# Substitutions in a nanobody against ribosomal protein L7Ae

The target is ribosomal protein L7Ae from Acidaminococcaceae: MSEKDVAGALGLAQKAGKISSGDLGVKDALSGGKAKLLVIAADASPNTVKELKFLAEKASVPVISCMKRTELGLCIGKAPRAAVAVMDNGFAGLIMKKWNM

The starting nanobody, numbered sequentially rather than by an antibody scheme, is: EVQLLESGGGLVQPGGSLRLSCAASGRTLSDFSVGWFRQAPGKGREFVATISPSGDSTYYGDSVKGRFTISRDNSKNTAYLQMNSLRAEDTAVYYCAAVNAYVPRKIMADLIAYWGQGTQVTVSS

Predicted starting complex, target first:
């Protein structure tokens, strides 16, 4: 149930222009200080998870593991995504609230 | 839903030690980052320490680094704060906090999903 609510919030954030996705986009958002929350797909490869968690640590960005890559891409209108970065504190807070319910 | 209950507070002399416990019920803490915060009289809540869900990563506030150690035992659904070399300025109500996320450093208070009731620690001669 929480995954559907998170997917909805990610969709809204994408429409508002507050999502960065794709390998380069996520890494740039983390290194550039834009990312406020990182969502990693539950079926992302171990190497991808390790790399992205390392970057999130350097950027002090919280991380949740949610949805499969296909679902994560679909909720923002894209091909499968291993991760998305949320670039807005308001949306990050909403997503965290929905995920922790 | 998670309920958090702190224990182990009390009165201690400067230089002394205390160990706080945070026991969880309702859900297992194994997916949660756990933190400790404290609030001295007349002040806001101050971040003390964070531990990752697996226990592999810890982070401490500057005022307690080197003196306090956060740990967890997921088989007992409990987190701990070992407080050594206590000082008068450590006097506060200490709160356990939890959020279902990996939080690599300081947990921002507004991201906390669950708070405990708090336990009083008093450091006095």
């Amino acid at each position: 149930m929480s995954e559907k609510d998170v997917a909805g919030a990610l969709g809204l954030a994408q429409k508002a222009g507050k999502i960065s996705s794709g390998d380069l986009g996520v890494k740039d958002a983390l290194s550039g200080g834009k990312a406020k929350l990182l969502v990693i797909a539950a079926d992302a490869s171990p190497n991808t998870v390790k790399e992205l968690k390392f970057l999130a640590e350097k950027a002090s960005v919280p991380v949740i593991s949610c949805m499969k890559r296909t679902e994560l891409g679909l909720c923002i209108g894209k091909a499968p995504r291993a991760a998305v970065a949320v670039m807005d504190n308001g949306f990050a807070g909403l997503i965290m609230k929905k995920w922790n319910m | 839903e998670v309920q958090l209950l702190e224990s182990g507070g009390g009165l201690v002399q400067p230089g002394g030690s205390l160990r706080l416990s945070c026991a969880a019920s309702g859900r297992t803490l194994s997916d949660f980052s756990v933190g400790w915060f404290r609030q001295a009289p007349g002040k806001g809540r101050e971040f003390v320490a964070t531990i990752s869900p697996s226990g592999d990563s810890t982070y401490y506030g500057d005022s307690v680094k080197g003196r306090f150690t956060i740990s967890r035992d997921n088989s007992k659904n409990t987190a701990y704060l070992q407080m050594n070399s206590l000082r008068a300025e450590d006097t506060a109500v200490y709160y356990c906090a939890a959020v279902n996320a990996y939080v690599p450093r300081k947990i921002m208070a507004d991201l906390i999903a669950y708070w405990g009731q708090g336990t009083q620690v008093t450091v006095s001669s």

All structures and effects on binding come from a prediction model, so they are plausible estimates and not measurements.

1. The first candidate combines K106P, D110E and I112V in the binder's CDR3, where none of the three original residues keeps a contact with the target. The combination is computed to be strongly unfavorable, and the starting design remains the template. The model cannot place this binder with confidence. A change in loop shape may be responsible, but the effect cannot be assigned to any one substitution.

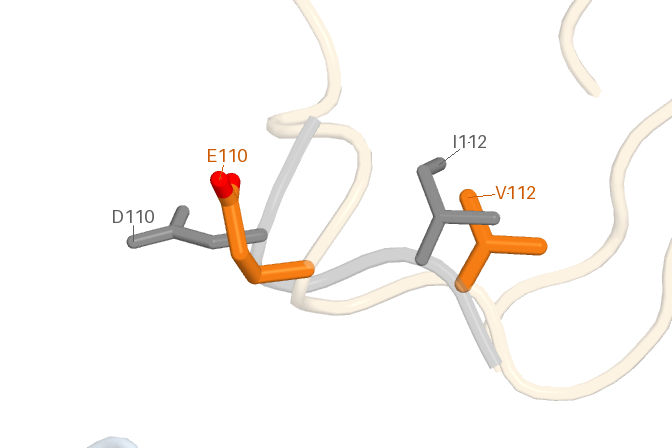
Binder substitutions D110E and I112V, with old side chains in gray and new ones in orange; target residues, otherwise blue, are too distant to appear. These views use one predicted model apiece and draw its polar contacts as dashes; the discussion ignores those that don't recur across predictions.

2. N100G removes the side chain of binder N100, a CDR3 residue that rests against target W99 and hydrogen-bonds through its backbone to target W99 and N100. This is computed to be unfavorable. Glycine keeps both backbone bonds but loses the packing, which suggests that the asparagine side chain contributes by covering part of the tryptophan.

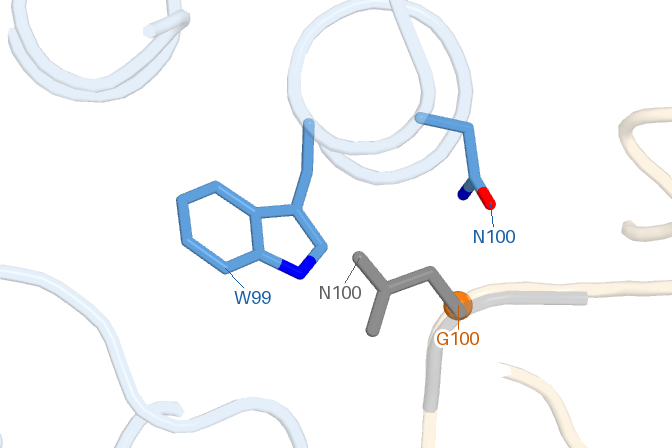
Binder substitution N100G beside target W99 and N100.

3. Next door, binder A101 lies against M96 on a target helix, and A101V adds two methyl groups to it. The substitution is computed to be highly unfavorable. No reliable pose emerges, so there are no new contacts to inspect. A hydrophobic residue suits methionine in principle, but a β-branched one may be too bulky here or may strain the loop backbone.

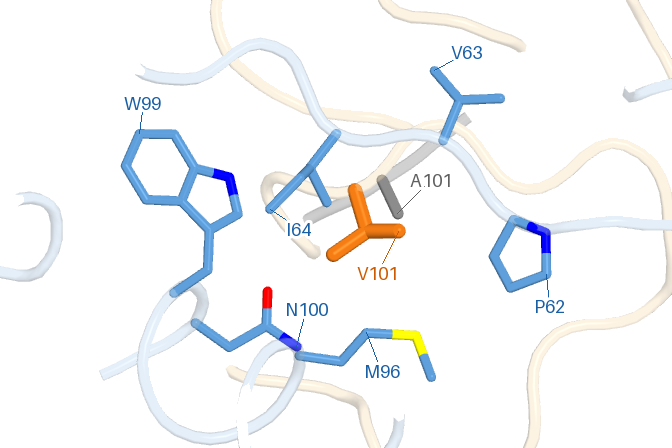
A101V among target P62, V63, I64, M96, W99 and N100.

4. A101I, Y102F and P104E come together. In the template, binder A101 touches target M96, and binder P104 lies across target E57, S60 and V61. Binder Y102 hydrogen-bonds to target E57 and meets the strand residue V63 through both packing and a backbone-to-backbone bond. The set is computed to be strongly unfavorable, again without a trustworthy pose. Branching at 101, loss of the tyrosine hydroxyl and a negative charge near target E57 are all possible causes.

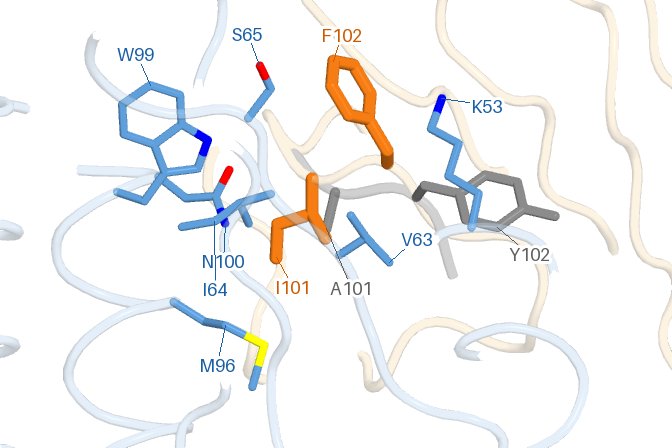
Y102F and A101I, with target residues including K53, V63, M96 and W99.

5. Y102W replaces the binder tyrosine that engages target E57 and V63 with a larger aromatic. The computed effect is essentially neutral, and the template stays. Tryptophan keeps the backbone bond to V63 and spreads over target K53, E57 and V63. The hydrogen bond to E57 goes, as does one from binder R105 to target S60. Broader packing may roughly offset the missing hydroxyl.

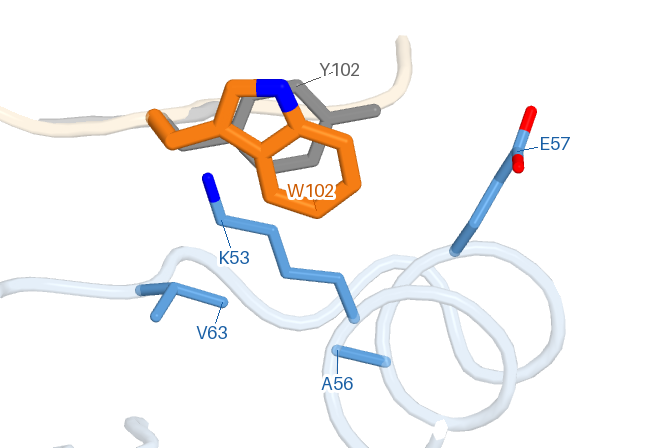
Y102W with target K53, A56, E57 and V63.

6. Binder R105 hydrogen-bonds to S60 in a target loop, and R105G strips away its side chain. The change is computed to be favorable, and this candidate becomes the template. Glycine makes no lasting contact, so the contacts do not explain the gain. Perhaps it lets CDR3 turn more easily after P104, or holding a long, flexible arginine in place costs more than its bond returns.

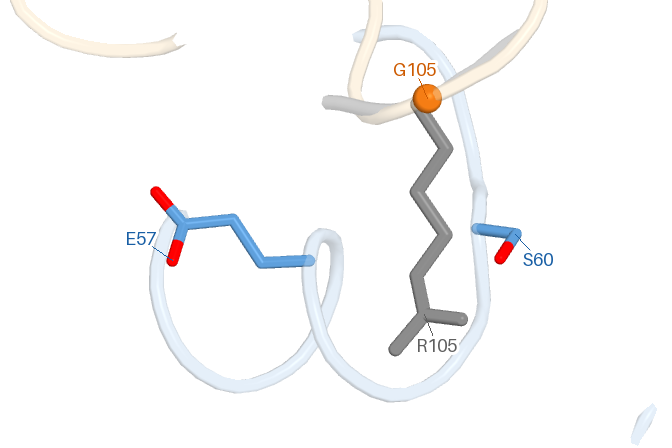
R105G near target E57 and S60.

7. The next candidate carries A101I, Y102K and L111M. Binder A101 and L111 both touch target M96 in the template, while Y102 packs against and hydrogen-bonds to target E57 and V63. Together the substitutions are computed to be very unfavorable. The binder shifts: I101 and M111 each meet target P62 and M96, and K102 keeps only the backbone bond to V63. Binder Y59 reaches target S60 and binder V103 reaches E57 and V63, but P104 loses all three of its partners. The new contacts seem a poor exchange for the aromatic and proline packing, though the individual effects cannot be separated.

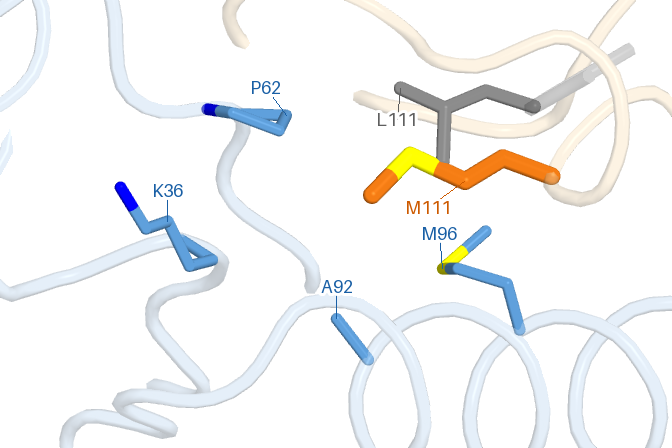
L111M with target K36, P62, A92 and M96.

8. M108P puts proline at a CDR3 position where methionine has no persistent contact with the target. It is computed to be favorable and joins R105G in the template. Proline does not engage the target either, so the benefit is presumably indirect. Its ring restricts the backbone and could hold the loop nearer its bound shape.

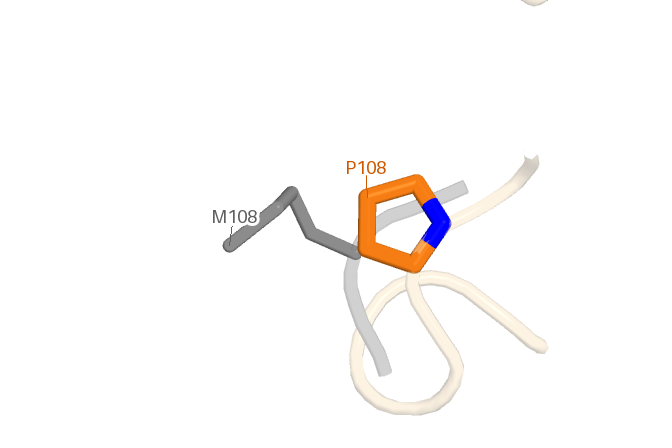
M108P, with no target residue close enough to show.

9. D56S in CDR2 is combined with K106P and A113G in CDR3. Of the original residues, only A113 holds a contact, against target N100. This candidate is computed to be unfavorable. S56 and P106 stay off the target, and G113 only grazes it. Binder L111 gains packing with target M96 and a backbone bond to target N100, while binder N100 loses its own backbone bond to that asparagine and A101 leaves M96. The loop appears to settle differently along the helix, with no single substitution clearly responsible.

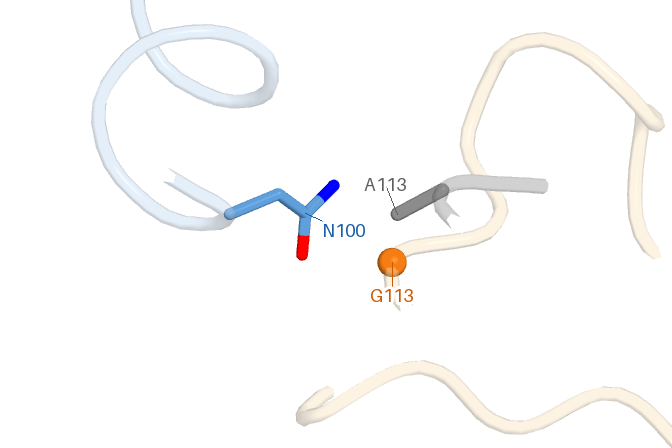
A113G next to target N100.

10. A113G is now made alone, removing the binder methyl group that sits against target N100. By itself it is computed to be strongly unfavorable. Glycine again just brushes the asparagine, and binder L111 replaces A101 against target M96. Lost packing and a looser backbone may both matter in this template, although the milder result in candidate 9 suggests that the cost depends on the surrounding sequence.

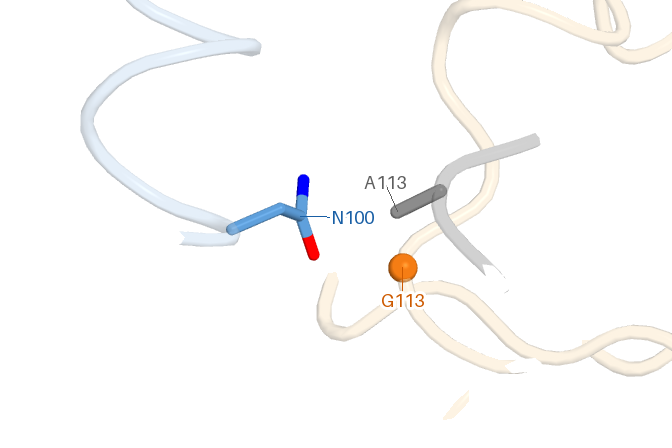
The single substitution A113G and target N100.

11. I112V shortens by one carbon a binder side chain with no stable target contact. The computed effect is highly unfavorable. Valine also stays clear of the target, but three interactions disappear elsewhere: the backbone bond from binder N100 to target N100, the packing of binder A101 against target M96, and the bond from binder Y102 to target E57. Residue 112 probably helps position the contacting stretch of CDR3 from within the nanobody.

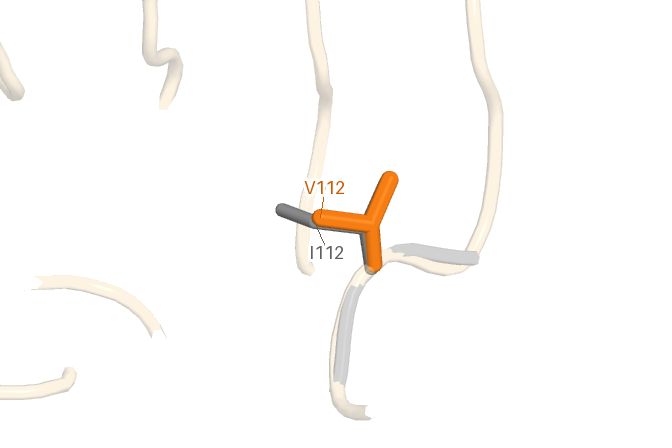
I112V, with the old binder laid onto the new pose and no target residue in range.

12. Binder D110 likewise has no regular partner on the target, and D110E lengthens it while keeping its charge. This is computed to be unfavorable. Glutamate finds no partner either; binder L111 gains contact with target M96, while binder N100 stops packing against target W99. That packing is also lost in candidate 2, which supports the idea that it matters, though here the effect would be indirect.

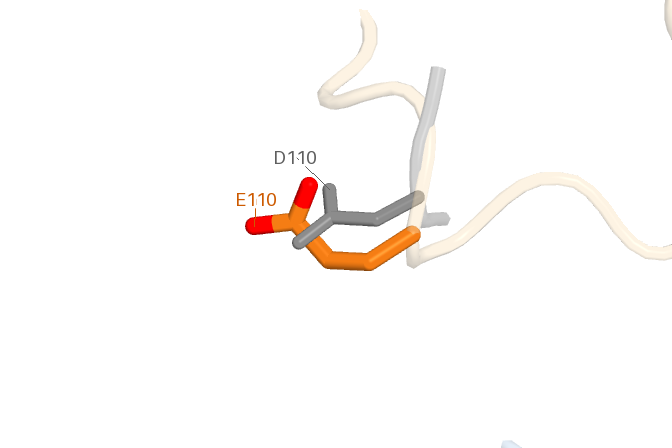
D110E, with no target residue near enough to draw.

13. R27E in CDR1 accompanies Y102F and Y114R in CDR3. In the template, R27 lightly touches target M101, Y102 engages target E57 and V63, and Y114 hydrogen-bonds to the backbone of target N100. The trio is computed to be unfavorable. F102 packs against E57 and V63 and keeps its backbone bond, but has no hydroxyl for E57. Neither E27 nor R114 holds a contact, binder A113 leaves target N100, and binder L111 gains target M96. Losing both tyrosines' side-chain bonds is a plausible cause, as is the charge reversal at 27.

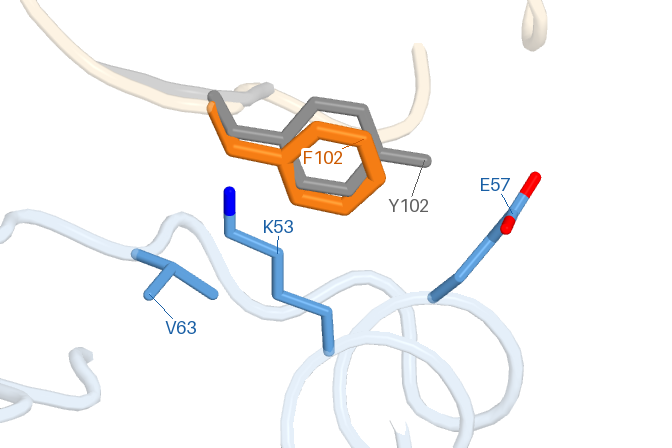
Y102F with target K53, E57 and V63.

14. Y114L exchanges the binder tyrosine bonded to the backbone of target N100 for an aliphatic residue. The exchange is computed to be strongly unfavorable. Leucine makes no sustained contact. Since arginine does not hold this contact either, the site probably benefits from tyrosine's particular geometry, a rigid ring with a hydrogen-bonding group at its tip.

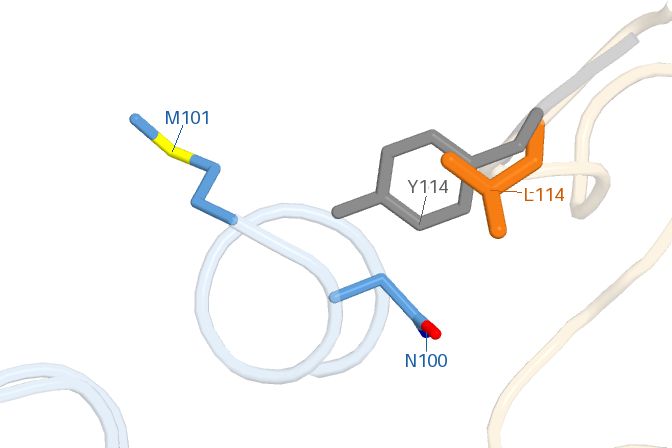
Y114L near target N100 and M101.

15. R27Y places an aromatic ring in CDR1, where arginine makes only glancing contact with target M101. The result is computed to be very unfavorable. Tyrosine has no consistent contact, and so small a loss hardly explains the penalty. M101 ends the target chain, and a long, positive side chain may suit that terminus better than tyrosine or glutamate does.

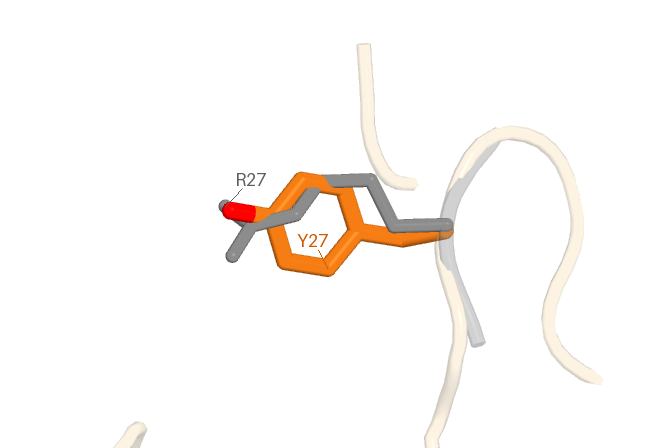
R27Y, with the old binder superimposed on the new pose and no target residue close enough to appear.

16. K106P, I112V and A113G are made together. Binder K106 and I112 have no steady partners in the template, and A113 rests against target N100. The combination is computed to be favorable and becomes the template. P106 stays off the target, while V112 and G113 only skim target N100. Binder R27 now hydrogen-bonds to the backbones of target N100 and M101, and binder N100 gains a bond to the backbone of target W99, although binder A101 loses target M96. I112V and A113G each carry a large predicted penalty alone, so the effects are not additive. Smaller residues at 112 and 113, together with a stiffer loop, may let the end of the target helix settle closer to R27.

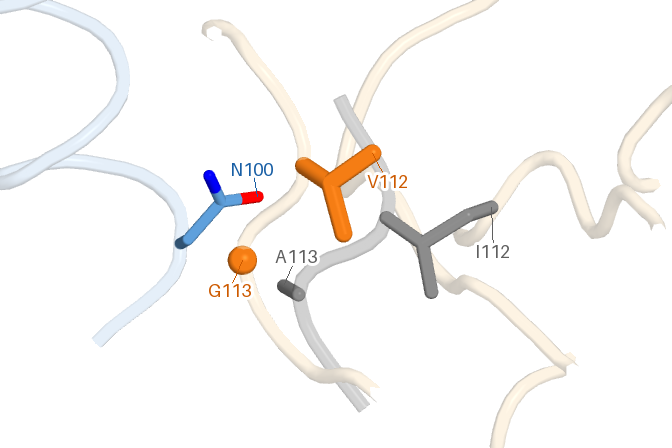
A113G and I112V beside target N100.

17. S54T adds a methyl group to a CDR2 serine that makes no lasting target contact. It is computed to make little difference, and the template is kept. Threonine does not engage the target either, as expected for a position outside the interface.

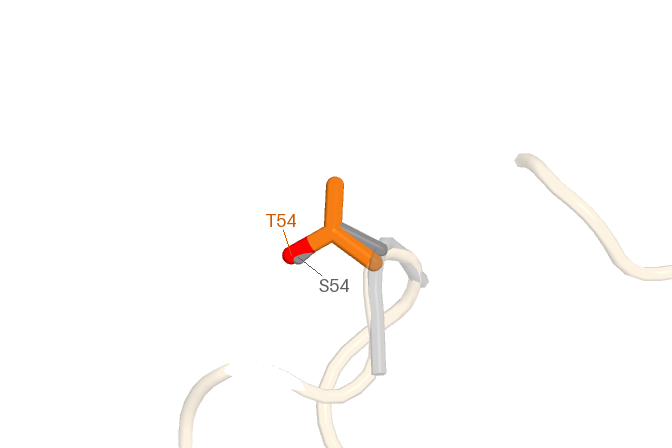
S54T, with no target residue within drawing distance.

The best design overall is candidate 16, which carries R105G, K106P, M108P, I112V and A113G. It is computed to be far more favorable than the starting nanobody, and its interface is modelled with confidence.

Its sequence is: EVQLLESGGGLVQPGGSLRLSCAASGRTLSDFSVGWFRQAPGKGREFVATISPSGDSTYYGDSVKGRFTISRDNSKNTAYLQMNSLRAEDTAVYYCAAVNAYVPGPIPADLVGYWGQGTQVTVSS

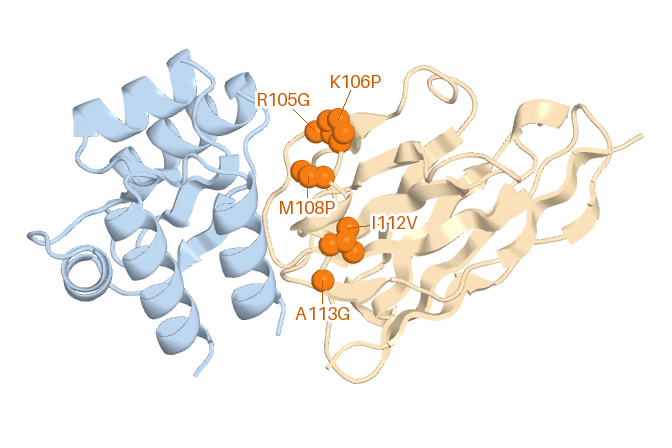
The final complex, with the target in pale blue, the binder in pale orange and the side chains that differ from the start as orange spheres.

The predictions favor a binder whose CDR3 covers two patches of this target. At the first, binder 102 pairs its backbone with target V63 and lays an aromatic ring against K53, E57 and V63. Tyrosine adds a hydrogen bond to E57, though tryptophan does about as well. Beside it, the compact nonpolar V103 meets target P62, and P104 covers target E57, S60 and V61.

The second patch is the target's last helix and chain end. Here the predictions favor asparagine at binder 100, packing against and bonding to target W99 and N100, with a hydrophobic leucine at 111 against target A92 and M96. Tyrosine at binder 114 and arginine at 27 supply hydrogen bonds to the backbone at the target's end.

The predicted gains come from residues that finish with little or no target contact, probably through loop shape: glycine at binder 105, proline at 108, and P106, V112 and G113 as a set. The predictions argue against making I112V or A113G alone, putting a β-branched residue at binder 101, lengthening D110, or giving up the side chains of binder R27, N100 and Y114. Charged residues at binder 102 or 104 also look doubtful, although they appear only alongside other substitutions.